# Side-chain changes in a minibinder against a colicin D immunity domain

An aspartate on one of the target's helices is the most distinctive residue of this site, with arginine and lysine side chains of the starting binder converging on it. The target is a colicin D immunity protein domain-containing protein from Microcoleaceae, and the site mixes acidic residues with phenylalanines. The 94-residue minibinder meets it mainly through helices 2 and 3.

Target sequence: MEKYIKLLQEFVGNTISADEFEQRFIQLFKGDNNLQLGREFKILDKLFADVDAYCSDPDLIEDPRFDIGEDQLQVSAEETLDKLVDLTTSYTLNYREDK

Starting binder, the first working design: SFYKMSEEMKKLIKEFREKLEKELEEILKGEDPKIAAKTKEEVNDRTFMFVIKFAHYLDPNDPEAEEALKELLAFMLEKAAKKARRLLKQLKKQ

Structure prediction before any mutation:
């Protein structure tokens, strides 16, 4: 999970381009055979659908249901990062409620 | 952990593969063979990467799993066709 959060932070923080984020995320997700069935998989699978829809040429985005630009990919990445951080926080709060 | 696909899920994916192949043949008809081959390869790679991972996520004992796969495959057929047309235009601009 940490490798996805780090990659997302780099893209959300504008230290890598959308094109670089696309390439690195696809390689990371394609090669990940240890991803647990659950909320993490659902969150990352949703992001994959958006990354796959990303098109760097805005003139070629004719149907936003199936093709998205850089700004929409940024929004998706921000939402994904928030969901992964919230998931980690939820585990911490549940653990700490054992007083 | 991923589930083993049921025989019915495998059948649905096989039928989807045949439908997608027919759709791609129609979209790429008359196109430059090198551009057509590159478009087809990328669309197939991305489509089946997603479909296979999603199918392994579905519990075959869940009564809704087969219907969820059918709905995904219908959406993925339209999505793949749109991606093929976009990639074709993108490759022609290069």
């Amino acid at each position: 999970m940490e490798k996805y959060i780090k990659l997302l932070q780099e893209f959300v923080g504008n230290t890598i381009s959308a094109d670089e984020f696309e390439q690195r995320f696809i390689q990371l997700f394609k090669g990940d055979n240890n991803l647990q069935l659950g909320r993490e998989f659902k969150i990352l699978d949703k992001l994959f659908a958006d990354v796959d829809a990303y098109c760097s040429d805005p003139d070629l985005i004719e149907d936003p249901r199936f093709d998205i630009g850089e700004d929409q990919l940024q929004v998706s990445a921000e939402e994904t990062l928030d969901k992964l951080v919230d998931l980690t926080t939820s585990y911490t709060l549940n653990y700490r409620e054992d007083k | 952990s991923f589930y083993k696909m049921s025989e019915e899920m495998k059948k649905l994916i096989k039928e989807f593969r045949e439908k997608l192949e027919k759709e791609l043949e129609e979209i790429l008809k008359g196109e430059d063979p090198k551009i057509a081959a590159k478009t087809k390869e990328e669309v197939n790679d991305r489509t089946f990467m997603f479909v296979i991972k999603f199918a392994h996520y579905l519990d075959p004992n869940d009564p809704e799993a087969e219907e969820a796969l059918k709905e995904l495959l219908a959406f993925m057929l339209e999505k793949a066709a749109k991606k093929a047309r976009r990639l074709l235009k993108q490759l022609k601009k290069q």

All structures and binding changes described here are computed predictions, not laboratory measurements.

1. K79V replaces Lys79 in binder helix 3, which forms a salt bridge with target Asp52 and lies against Phe66. In the prediction, this mutant looks like a step backward, and it is set aside. It has no reliable pose, but valine presumably lacks the charge and reach to pair with the aspartate.

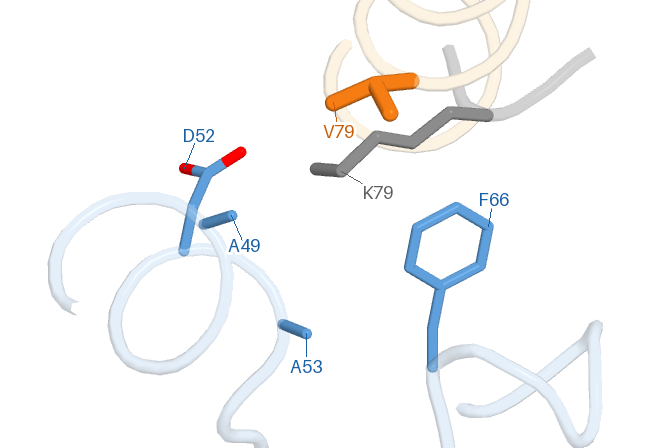
K79V beside target Asp52 and Phe66, with the old side chain gray, the new one orange and target residues blue. Dashes in these pictures mark polar contacts in a single prediction; the discussion ignores those that don't recur across predictions.

2. R46P changes Arg46 in binder helix 2, which pairs with target Glu22 and Asp52 and touches Ile26. With R46P, the binder is expected to bind less tightly, so arginine stays. The new contacts are uncertain; proline removes the charge and probably distorts the helix.

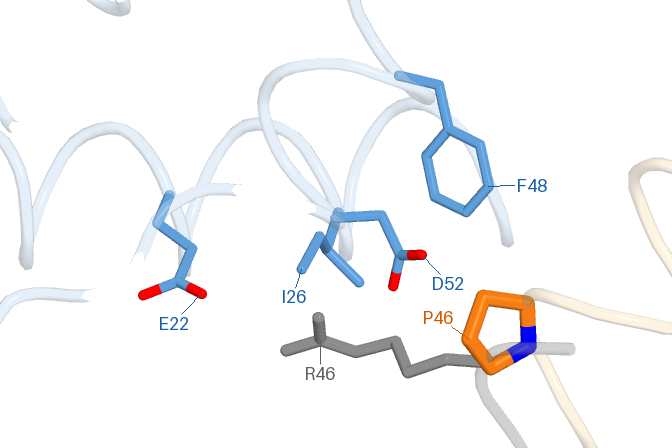
R46P with target Glu22, Ile26, Phe48 and Asp52.

3. K83H alters Lys83 in binder helix 3, which engages both the carboxylate and the backbone of target Asp52. The model suggests that this lowers affinity, and the mutation is dropped. No dependable pose emerges, though a shorter, mostly neutral histidine is plausibly a poorer partner for the acid.

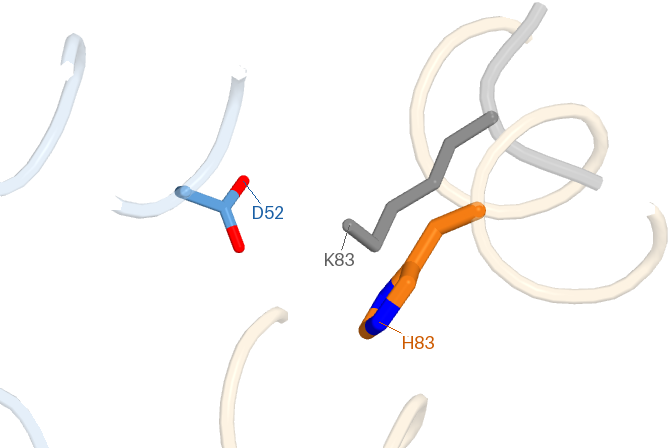
K83H beside target Asp52.

4. K79W puts tryptophan in place of the binder lysine that contacts target Asp52 and Phe66. As modelled, the mutant looks like a large step backward and is discarded. Its placement is unresolved, but added bulk may compound the loss of the salt bridge.

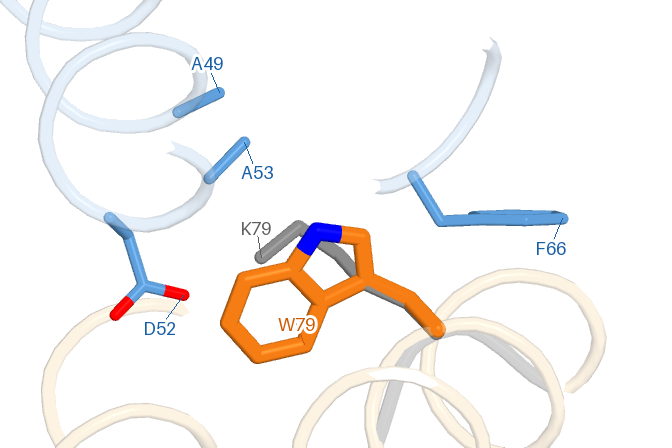
K79W laid onto the earlier design's pose, near target Asp52 and Phe66.

5. K82H changes Lys82 in binder helix 3, which pairs with target Asp63 and touches Phe66, close to the like charge of Arg65. The binder is expected to bind far more tightly, and this becomes the working design. His82 rests against target Phe66 and hydrogen-bonds to Asp67, while binder Tyr57 and Arg86 gain hydrogen bonds to the target backbone. Histidine probably relieves repulsion while supplying a well-placed polar ring.

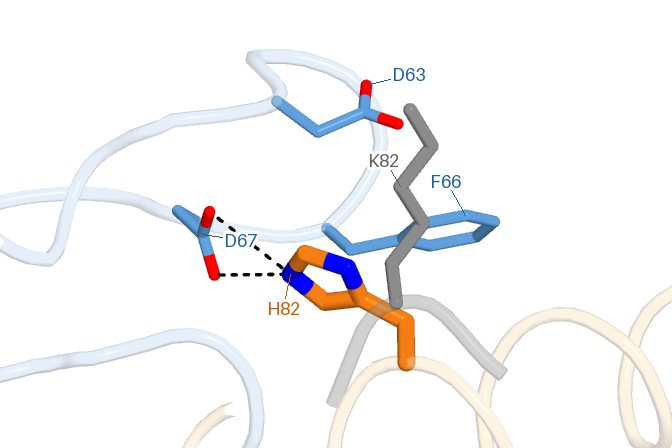
K82H with target Asp63, Phe66 and Asp67.

6. Y57H/Q90K alters binder Tyr57 in helix 2, which contacts target Phe41, Lys42 and the Gly38 backbone, and binder Gln90 in helix 3, which touches target Leu60. The model suggests that affinity stays about where it was, and neither mutation is kept. His57 only grazes target Phe41, and Lys90 brushes target Ser56 and Leu60. These sparser contacts do not explain the even result.

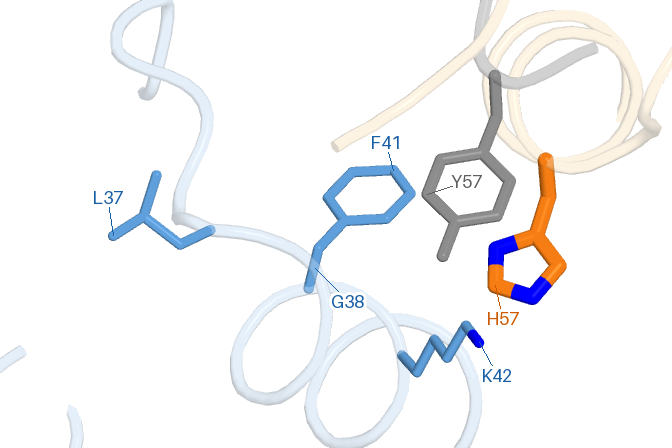
Y57H with target Leu37, Gly38, Phe41 and Lys42.

7. S1Y enlarges the binder's first residue, a loop serine in faint contact with target Gln36. The prediction looks like a setback, so serine remains. Tyr1 finds no lasting partner, binder Met49 leaves target Phe29, and binder Tyr57 trades target Gly38 and Lys42 for the Leu35 backbone. The cost may therefore be indirect.

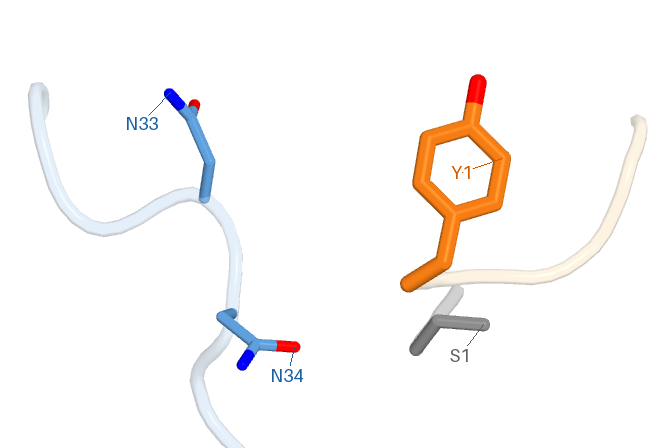
S1Y near target Asn33 and Asn34, with the old binder laid onto the new pose.

8. D45Y/K93Q replaces binder Asp45 in helix 2, paired with target Lys30, and binder Lys93 in helix 3, paired with target Asp57 and Asp59. The mutant is expected to bind far less tightly and is dropped. Tyr45 leans on target Lys30, and Gln93 scarcely reaches target Asp57. Lost charge pairing is the likely cause, though neither mutation can be singled out.

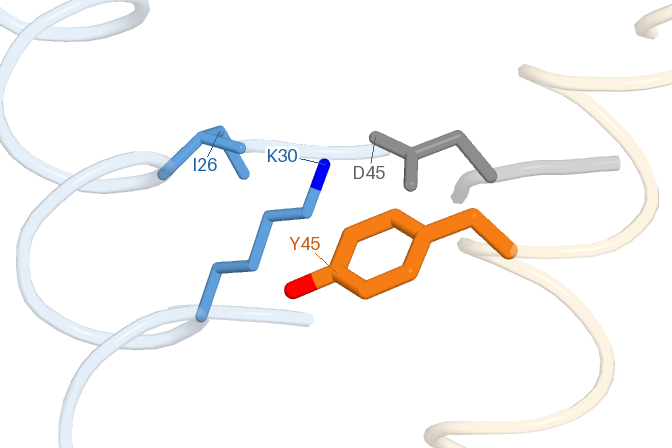
D45Y with target Ile26 and Lys30.

9. Y57L/K79H changes the binder tyrosine beside target Gly38, Phe41 and Lys42, and the lysine beside target Asp52 and Phe66. The model suggests lower affinity, so the working design stands. Leu57 retains only target Phe41, and His79 only target Phe66. The missing salt bridge is a plausible contributor, given the earlier mutants at position 79.

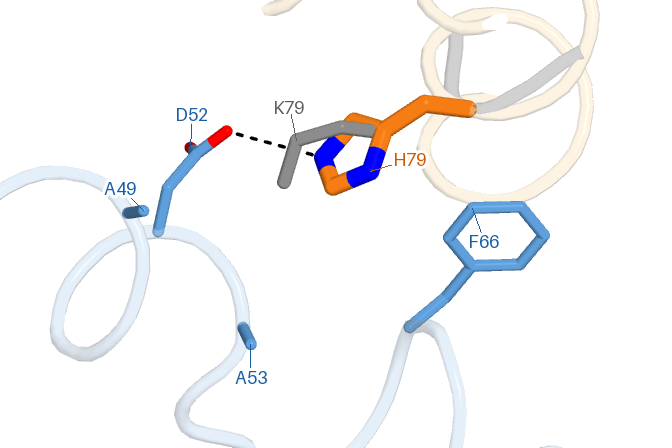
K79H with target Ala49, Asp52, Ala53 and Phe66.

10. Y57F/H82R replaces binder Tyr57, hydrogen-bonded to target Gly38, and binder His82, which contacts target Phe66 and Asp67. The predicted result looks like a large step backward and is not kept. The pose is uncertain; arginine may restore repulsion with target Arg65, but the lost tyrosine hydroxyl could also matter.

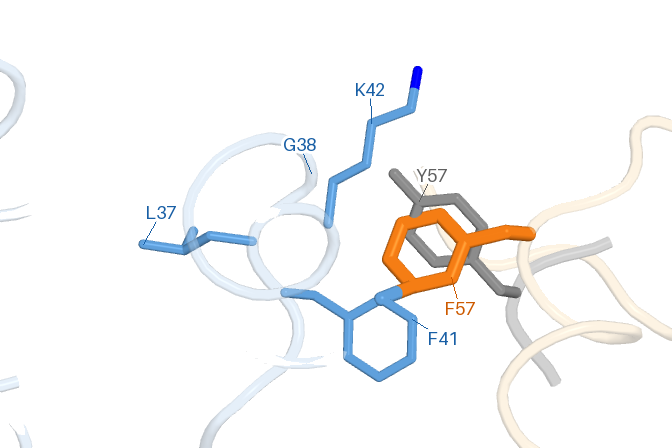
Y57F with target Leu37, Gly38, Phe41 and Lys42.

11. F2I changes Phe2, a binder loop residue resting on target Phe41. With F2I, the binder is expected to bind about as tightly, and phenylalanine stays. Ile2 makes no persistent contact, which suggests that this aromatic packing is dispensable.

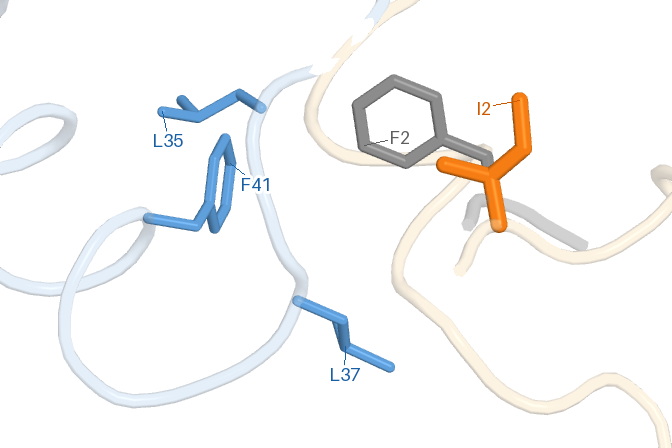
F2I with target Leu35, Leu37 and Phe41.

12. H82R/R86K changes two binder helix 3 residues that contact target Asp67. His82 also touches target Phe66, while Arg86 lies against target Cys55 and Leu60 and hydrogen-bonds to the Ala53 and Tyr54 backbone. The model suggests far lower affinity, and both mutations are dropped. No trustworthy pose results. Lysine probably cannot reproduce arginine's hydrogen bonds, although H82R, shared with mutant 10, is also suspect.

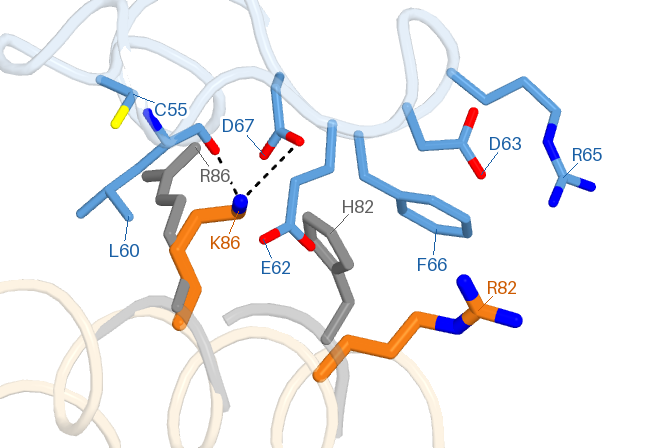
H82R/R86K with target Cys55, Leu60, Arg65, Phe66 and Asp67.

13. F2I/F75A replaces binder Phe2, against target Phe41, and binder Phe75 in helix 3, against target Phe66. As computed, the mutant looks like a step backward and is set aside. Neither new residue holds a target contact. Since F2I alone changes little, the loss of the Phe75 ring is the likelier cause.

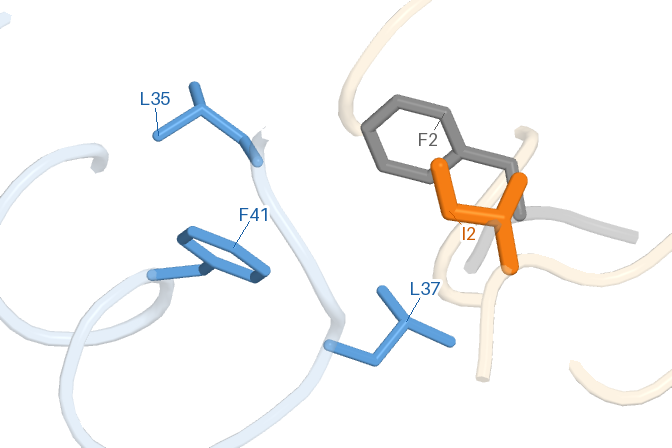
F2I in the double mutant, near target Leu35, Leu37 and Phe41.

14. F50R/F54Y alters binder helix 2, where Phe50 touches target Asp45 and Phe48, and Phe54 has no consistent partner. The mutant is expected to bind more tightly and becomes the working design. Arg50 forms a salt bridge with target Asp45 while still touching Phe48, and binder Tyr54 reaches target Phe41. Charge pairing, aromatic packing or both may account for the gain.

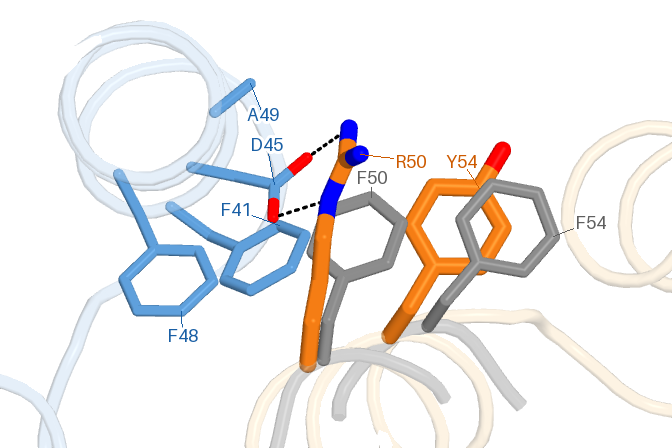
F50R/F54Y with target Phe41, Asp45, Phe48 and Ala49.

15. M49T shortens Met49 in binder helix 2, now lying against target Ile26, Lys30 and Phe48. The model suggests higher affinity than before, and the mutation joins the working design. Thr49 contacts target Phe29, Lys30 and Phe48, while binder Arg46 and Arg50 add packing against target Asp52 and Asp45, respectively. The smaller side chain may let the helix seat more closely.

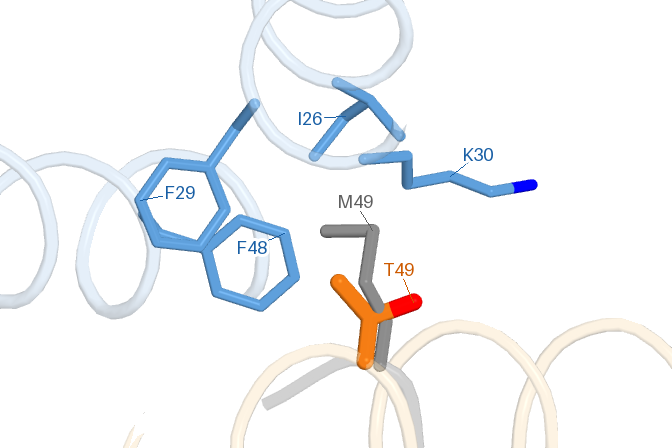
M49T with target Ile26, Phe29, Lys30 and Phe48.

16. R46E/R86P replaces binder Arg46, paired with target Glu22 and Asp52, and binder Arg86, paired with target Asp67. In the prediction, this looks like a major setback, so both arginines stay. The mutant cannot be placed reliably. Glutamate probably repels the target's acids, and proline may disrupt helix 3, but their effects cannot be separated.

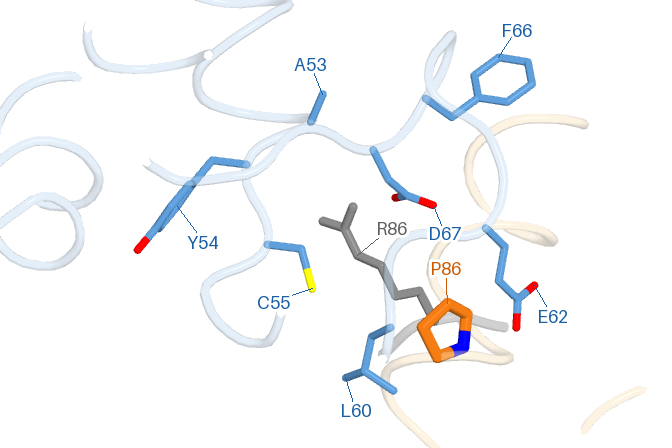
R86P with target Ala53, Tyr54, Cys55, Leu60 and Asp67.

17. F2W enlarges binder Phe2, which now only brushes target Asn33 and Leu37. Binding is expected to be about as tight as before, and the working design is unchanged. Trp2 settles against target Leu37 and Phe41, so contact from this loop position again appears to count for little.

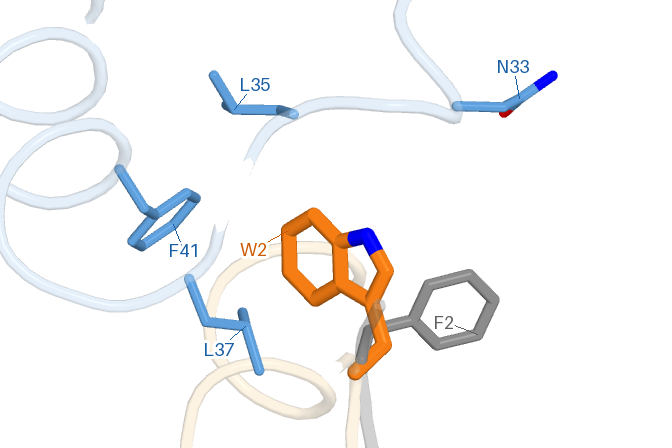
F2W with target Asn33, Leu35, Leu37 and Phe41.

18. H82V/K83Y replaces binder His82, beside target Phe66 and Asp67, and binder Lys83, paired with target Asp52. The model suggests much lower affinity, and the mutant is discarded. Val82 keeps only target Phe66, while Tyr83 has no stable partner. Lost polar contacts at either position could be responsible.

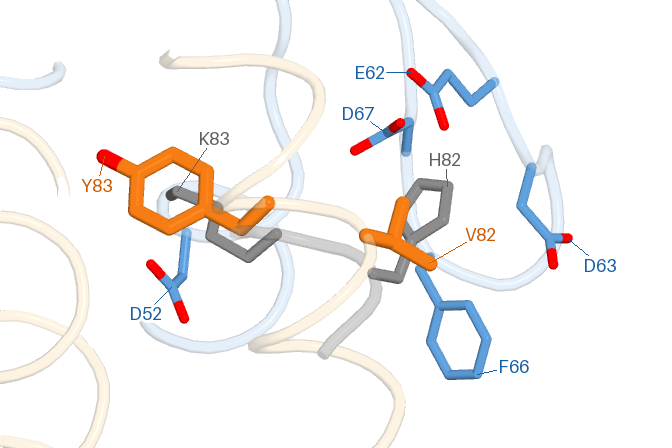
H82V/K83Y with target Asp52, Phe66 and Asp67.

The best design of the series carries M49T/F50R/F54Y/K82H. Its interface is modelled with confidence, and it is predicted to bind far better than the starting binder.

Final sequence: SFYKMSEEMKKLIKEFREKLEKELEEILKGEDPKIAAKTKEEVNDRTFTRVIKYAHYLDPNDPEAEEALKELLAFMLEKAAHKARRLLKQLKKQ

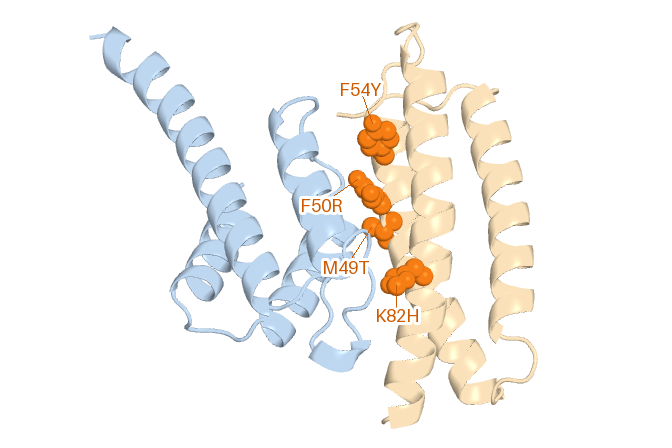
The final complex, with the target pale blue, the binder pale orange and side chains that differ from the start as orange spheres.

The predictions favor a binder that meets this target's acids with long, positive side chains. Binder Arg46, Lys79 and Lys83 surround target Asp52, and single mutations support each of them. Binder Arg86 against target Asp67, binder Lys93 against target Asp57 and Asp59, and binder Asp45 against target Lys30 also appear useful, although that evidence comes from paired mutations. Beside target Phe66, the preference is for an aromatic ring at binder position 75 and for histidine at 82, where a positive charge would sit near target Arg65.

Along binder helix 2, the predictions favor a compact threonine at 49, with arginine at 50 and tyrosine at 54 taken as a pair. Binder position 2 tolerates different hydrophobic residues. The changes to avoid are proline in the contact helices, tyrosine at position 1, lysine or probably arginine at 82, and any loss of positive charge around target Asp52.